# Mutating an Antibody Fv Against Ferredoxin-4

The target is Ferredoxin-4 from *Rhodobacter capsulatus*.

Target sequence: MDKATLTFTDVSITVNVPTGTRIIEMSEKVGSGITYGCREGECGTCMTHILEGSENLSEPTALEMRVLEENLGGKDDRLACQCRVLGGAVKVRPA

Starting heavy (HC) and light (LC) chains, each numbered sequentially: VH: QVQLVQSGAEVKKPGASVKVSCKASGYTFTEGAIHWVRQAPGQGLEWMGYIVPGVDDANYHQNFKDRVTMTRDTSISTAYMELSRLRSDDTAVYYCARLTGGPNNPKPMDPWGQGTTVTVSS VL: DIVMSQSPSSLSASVGDRVTITCKSSQSLIFNSNGKNSLAWYQQKPGKSPKLLIYWGSKLASGVPDRFSGSGSGTDFTLTISSLQPEDFATYYCQQSLDLTTFGQGTKLEIK

Predicted structure:
Amino acid sequence: MDKATLTFTDVSITVNVPTGTRIIEMSEKVGSGITYGCREGECGTCMTHILEGSENLSEPTALEMRVLEENLGGKDDRLACQCRVLGGAVKVRPA
Amino acid sequence: QVQLVQSGAEVKKPGASVKVSCKASGYTFTEGAIHWVRQAPGQGLEWMGYIVPGVDDANYHQNFKDRVTMTRDTSISTAYMELSRLRSDDTAVYYCARLTGGPNNPKPMDPWGQGTTVTVSS
Amino acid sequence: DIVMSQSPSSLSASVGDRVTITCKSSQSLIFNSNGKNSLAWYQQKPGKSPKLLIYWGSKLASGVPDRFSGSGSGTDFTLTISSLQPEDFATYYCQQSLDLTTFGQGTKLEIK
Repeated sequence: MDKATLTFTDVSITVNVPTGTRIIEMSEKVGSGITYGCREGECGTCMTHILEGSENLSEPTALEMRVLEENLGGKDDRLACQCRVLGGAVKVRPA
Repeated sequence: QVQLVQSGAEVKKPGASVKVSCKASGYTFTEGAIHWVRQAPGQGLEWMGYIVPGVDDANYHQNFKDRVTMTRDTSISTAYMELSRLRSDDTAVYYCARLTGGPNNPKPMDPWGQGTTVTVSS
Repeated sequence: DIVMSQSPSSLSASVGDRVTITCKSSQSLIFNSNGKNSLAWYQQKPGKSPKLLIYWGSKLASGVPDRFSGSGSGTDFTLTISSLQPEDFATYYCQQSLDLTTFGQGTKLEIK
């Protein structure tokens, strides 16, 4: 199984994750401050700042892009409940 | 309320292995990390690595990578550190310590277990 | 590894004194855009496990007396005890957690 690394800088934890893992799935397990409301990508509560490795993430859907815009997300922000790590190394923190 | 309780003292010979347990209570064991730190007599603190119980993944300091294995059993909220091919300079007190984040932000290591003395002598 | 250097290695002081202990890292410990530092201070008494005093360089841990304070940023950090009490005689360690974890070598604070 292909693996990627995902680092949560607010807790200084790095984990090896299967490709396709959603960021929110690991946030809870490592105890990061990235949290959720709806888990459906509709509310923007799980907004996450991508510090490194944005090229290693799944492309946002049109829905995710609209929700990010509605919640004043910047170019390096994603929704942890929709965003998947596809490979390489990714570093994130709560938005 | 949050507690880490470690297994008792061990006396080992060079070449043997030791497995120290660290039982957690008072918080969700599968959230955050458990760190292992040792302290040789009269010396400072030496970080060995951490395990993330929720994903069963560990990171080890390079000095221990070949000899240490960190595991856990989530059904009993217990983390383990096993050190193999023991040498006399592995004589130390071994501590586990919790790290968790969350809405109140991460605390580095709080609390610590009470420590487990491992003596390696021929 | 990020190297952590504490100074002094030992210190003698009297009850009521103001004491300072310093810690230097080989790299900046700022870990996010908010300027927080991955730096903690611990107190350890003989035969006991370490106790967290300060995290993020300056945040006082719950239950720690306010005579303890942490300051500094980047590579240079200071722990200050404003008026030393009998129970403060112990060994103090700084710790970075930006890249894995490294402890300073410790500072032993003794009664004069």

All structures and outcomes here are computed predictions, untested by experiment.

## Trial 1: HC V52→L

Problem: The starting design is the first template. In CDR-H2, HC V52 rests against target V15 and V30. Is leucine bad news for predicted binding?

Solution: Yes, it suffers greatly, and the complex cannot be placed confidently. The longer side chain may not fit here.

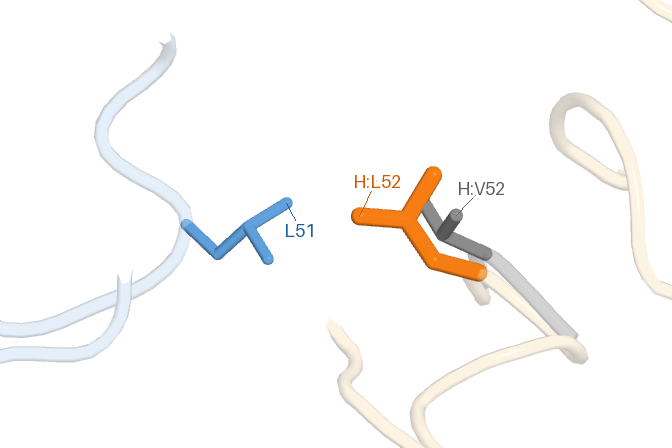
HC V52→L with target L51, the old binder overlaid on the new pose (old side chain gray, new orange, target residues blue). Only one of the repeated predictions is pictured each time, with dashes for its possible hydrogen bonds; the text follows the consensus of the predictions, so the two can differ.

## Trial 2: LC F31→Y

Problem: LC F31, in CDR-L1, touches target T9. Tyrosine: keep or toss?

Solution: Toss; predicted binding worsens slightly. Tyrosine contacts target T9 and D10 and hydrogen-bonds to their backbones. Losses elsewhere, including a hydrogen bond from HC D57 to target N16, may offset this.

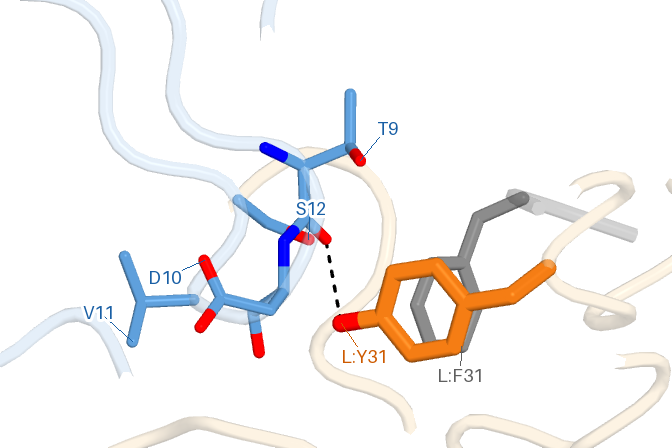
LC F31→Y with target T9 through S12.

## Trial 3: HC L99→F

Problem: HC L99, in CDR-H3, lies against target I13. Does phenylalanine damage modelled binding?

Solution: It does, severely, and no reliable pose emerges. A rigid aromatic ring is probably too bulky here.

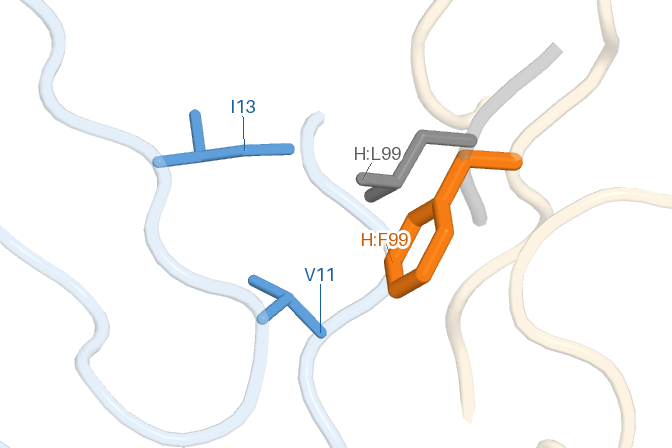
HC L99→F with target V11 and I13.

## Trial 4: HC D57→Q

Problem: HC D57, in CDR-H2, hydrogen-bonds to the backbone and side chain of target N16. Is glutamine bad news?

Solution: No, good news: predicted binding rises, and this becomes the template. Glutamine retains the backbone bond and leans on target V15 and N16. A longer, neutral side chain may lie better along this strand.

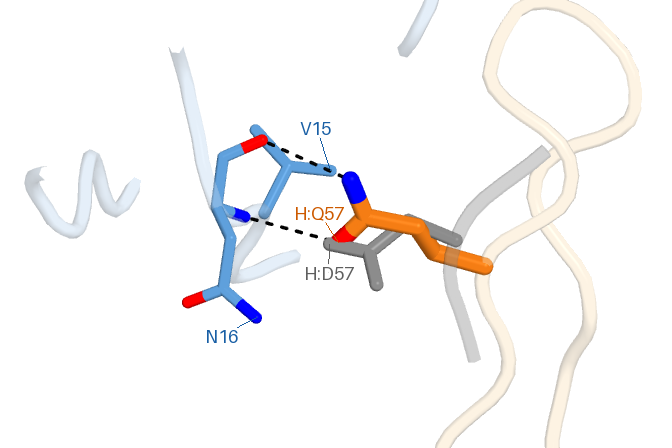
HC D57→Q with target V15 and N16.

## Trial 5: LC L100→G

Problem: In CDR-L3, the backbone of LC L100 hydrogen-bonds to target S12. Keep glycine or toss it?

Solution: Either; predicted binding is about the same, so the template stands. Glycine makes no lasting contact, suggesting that this bond contributes little.

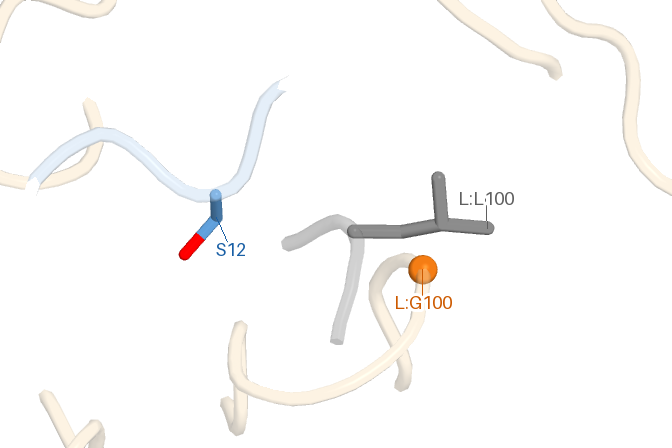
LC L100→G with target S12.

## Trial 6: HC L99→E and HC G101→H

Problem: In CDR-H3, HC L99 now touches target V11, while HC G101 shares a backbone hydrogen bond with target G31. Do glutamate and histidine together damage binding?

Solution: They do; predicted binding suffers. Glutamate still meets target V11, and histidine touches target G31 without the bond. Placing charge beside a nonpolar residue could be costly, as could losing the bond, but neither mutation is tested alone.

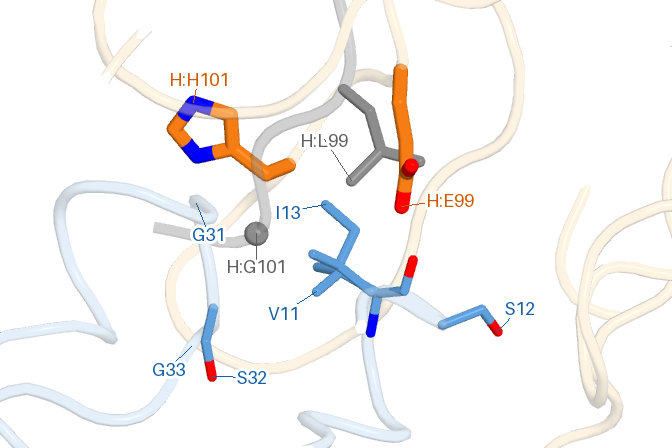
HC L99→E and G101→H with target V11 through I13 and G31 through G33.

## Trial 7: HC G54→A

Problem: HC G54, in CDR-H2, only grazes target K29. Does alanine spell trouble?

Solution: No, predicted binding rises slightly, and alanine joins the template. It settles against target K29, its methyl group perhaps filling a small gap beside the helix.

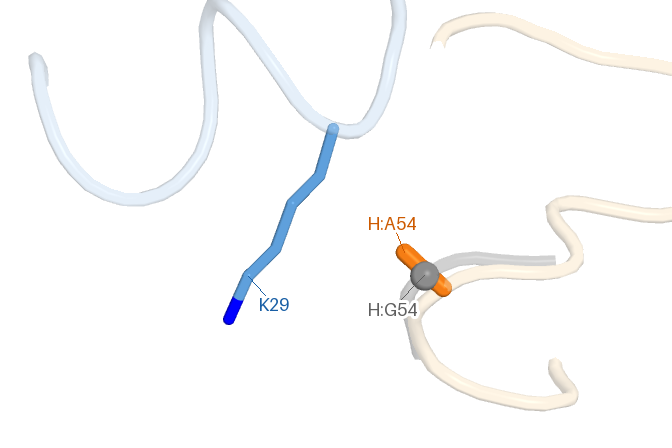
HC G54→A with target K29.

## Trial 8: HC E31→Y

Problem: HC E31, in CDR-H1, sits against target E28, which is also negative. Tyrosine: keep or toss?

Solution: Either; modelled binding hardly moves, and glutamate stays. Tyrosine removes the like-charge pairing but only brushes target E28 and K29. Contacts lost elsewhere, with target M26 and G31, may cancel any benefit.

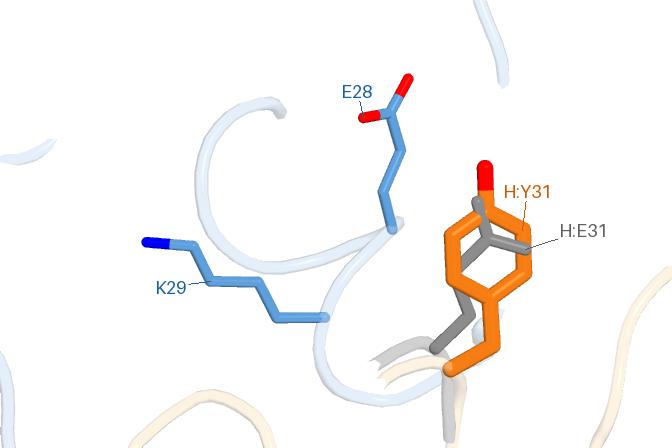
HC E31→Y with target E28 and K29.

## Trial 9: HC T100→S and LC S97→G

Problem: HC T100, in CDR-H3, skims target G31, and the backbone of LC S97, in CDR-L3, hydrogen-bonds to target S12. Does trimming them to serine and glycine damage binding?

Solution: It doesn't; predicted binding is stable, and the template is unchanged. Both contacts persist, probably because neither needs the deleted atoms, though neighboring CDR-H3 backbone bonds to target G31 disappear.

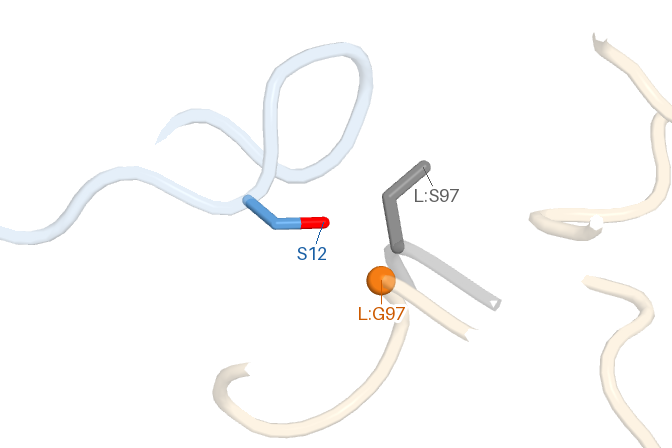
LC S97→G with target S12.

## Trial 10: HC N59→S

Problem: HC N59, in CDR-H2, hydrogen-bonds to the backbone of target T14. Is serine bad news?

Solution: No, the news is neutral for predicted binding, and asparagine stays. Serine, probably too short, makes no steady contact, so the bond appears dispensable.

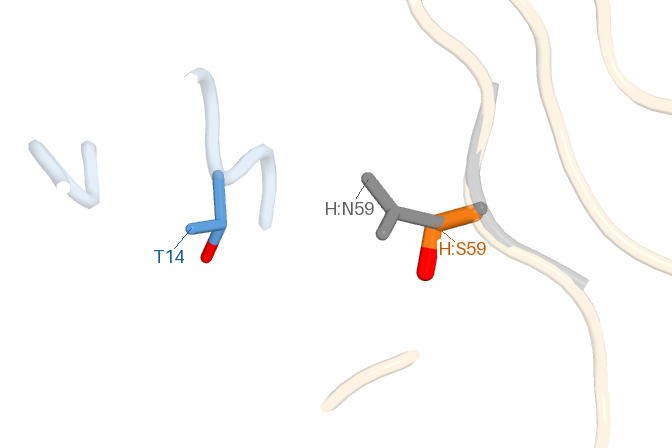
HC N59→S with target T14.

## Trial 11: HC V55→I and HC N105→A

Problem: HC V55, in CDR-H2, touches target M26, while HC N105, in CDR-H3, has no consistent target contact. Isoleucine plus alanine: keep or toss?

Solution: Keep; predicted binding improves, and both enter the template. Isoleucine spans target V15 and M26, and alanine grazes target D10. CDR-H3 loses two backbone bonds to target G31, but HC K107 gains one to target D10 and HC N104 meets target P94. Fuller hydrophobic packing, a resettled loop or both could be responsible.

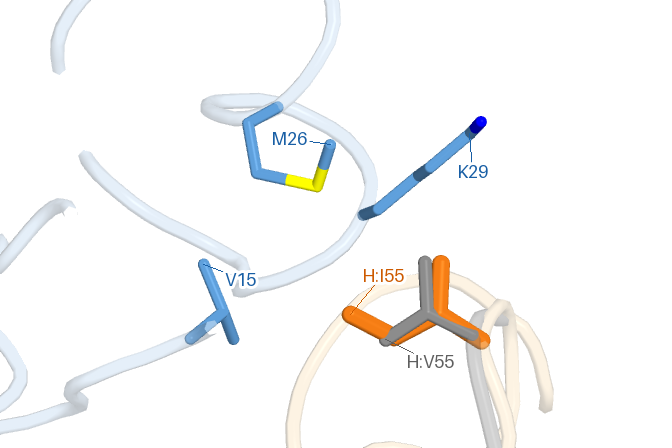
HC V55→I with target V15, M26 and K29.

## Trial 12: HC L99→H

Problem: HC L99 still rests on target V11. Does histidine damage binding?

Solution: It does; predicted binding falls sharply. Histidine keeps that contact, but the HC K107 bond to target D10 disappears, as does packing by HC A33 and N104. Taken with the phenylalanine and glutamate trials, this suggests a site suited to leucine's shape and nonpolar character.

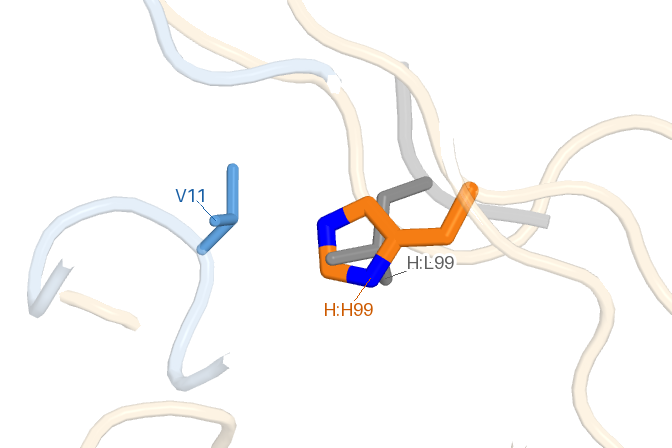
HC L99→H with target V11.

## Trial 13: HC K107→A

Problem: HC K107, in CDR-H3, touches target V11 and hydrogen-bonds to the backbones of target D10 and G31. Is alanine bad news?

Solution: No, predicted binding is much the same, and lysine stays. Alanine loses the bond to target G31 but preserves the other two contacts, so lysine's charged tip seems unnecessary.

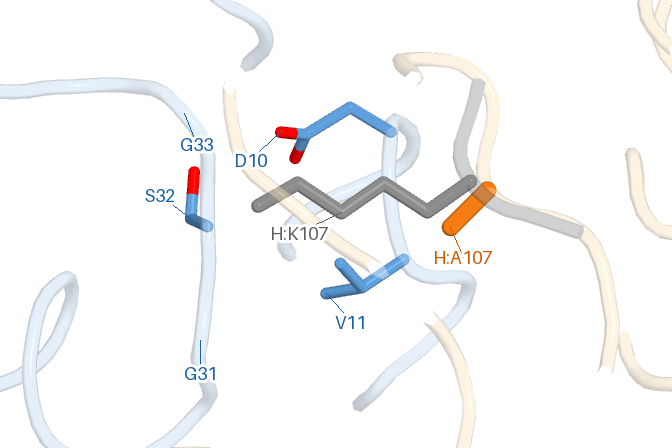
HC K107→A with target D10, V11 and G31 through G33.

## Trial 14: HC A105→H

Problem: HC A105 lightly touches target D10. Keep histidine or toss it?

Solution: Toss; predicted binding worsens. Histidine lies against target G31, S32 and G33 and hydrogen-bonds to their backbones, while HC L99, N104 and K107 each lose a contact. The larger side chain may draw CDR-H3 out of a more favorable arrangement.

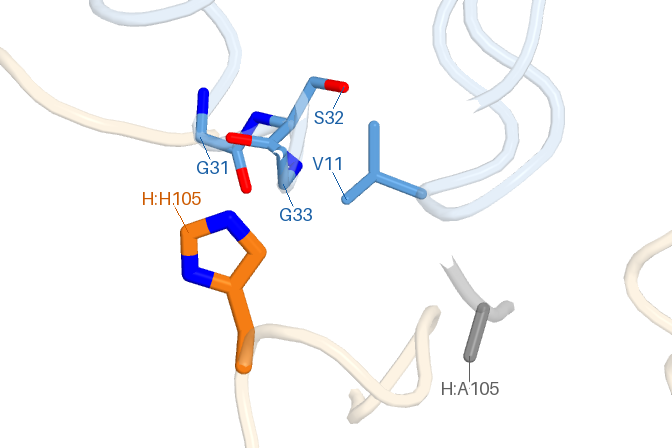
HC A105→H with target V11 and G31 through G33, the old binder overlaid on the new pose.

## The resulting design

The best design carries HC G54→A, V55→I, D57→Q and N105→A. Its predicted binding is far better than the starting design's, with moderate confidence in the modelled interface.

Final sequences: VH: QVQLVQSGAEVKKPGASVKVSCKASGYTFTEGAIHWVRQAPGQGLEWMGYIVPAIDQANYHQNFKDRVTMTRDTSISTAYMELSRLRSDDTAVYYCARLTGGPNAPKPMDPWGQGTTVTVSS VL: DIVMSQSPSSLSASVGDRVTITCKSSQSLIFNSNGKNSLAWYQQKPGKSPKLLIYWGSKLASGVPDRFSGSGSGTDFTLTISSLQPEDFATYYCQQSLDLTTFGQGTKLEIK

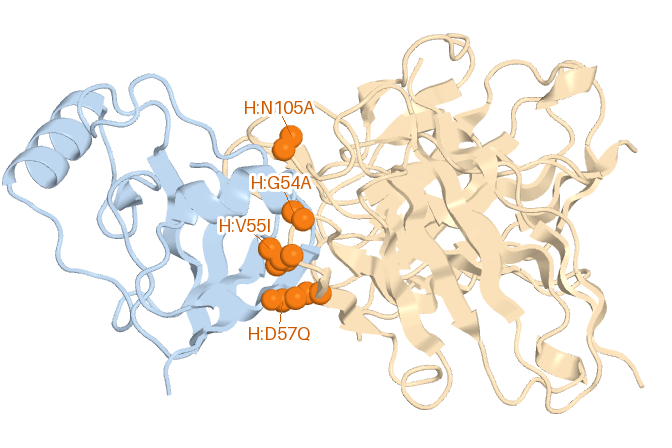
The final complex, with the target pale blue, the binder pale orange and mutated side chains as orange spheres.

## What this target wants

The predictions favor closely fitted nonpolar side chains: leucine at HC 99 against target V11, alanine at HC 54 against target K29, and isoleucine at HC 55 across target V15 and M26, the last tested only together with alanine at HC 105. They also prefer glutamine to aspartate at HC 57, beside target N16.

HC A33 and Y50 cover target I13, though neither is varied, and LC 31 slightly favors phenylalanine over tyrosine near target T9 and D10. Hydrogen bonds to the target's backbone come from HC G32, Y50, Q57 and K107. Mutations at HC 31, 59, 100 and 107 and LC 97 and 100 change predicted binding little.

The predictions argue against leucine in place of HC V52, rings and possibly charge at HC 99, and histidine at HC 105. Extra hydrogen bonds do not necessarily improve predicted binding when existing contacts are lost along the way.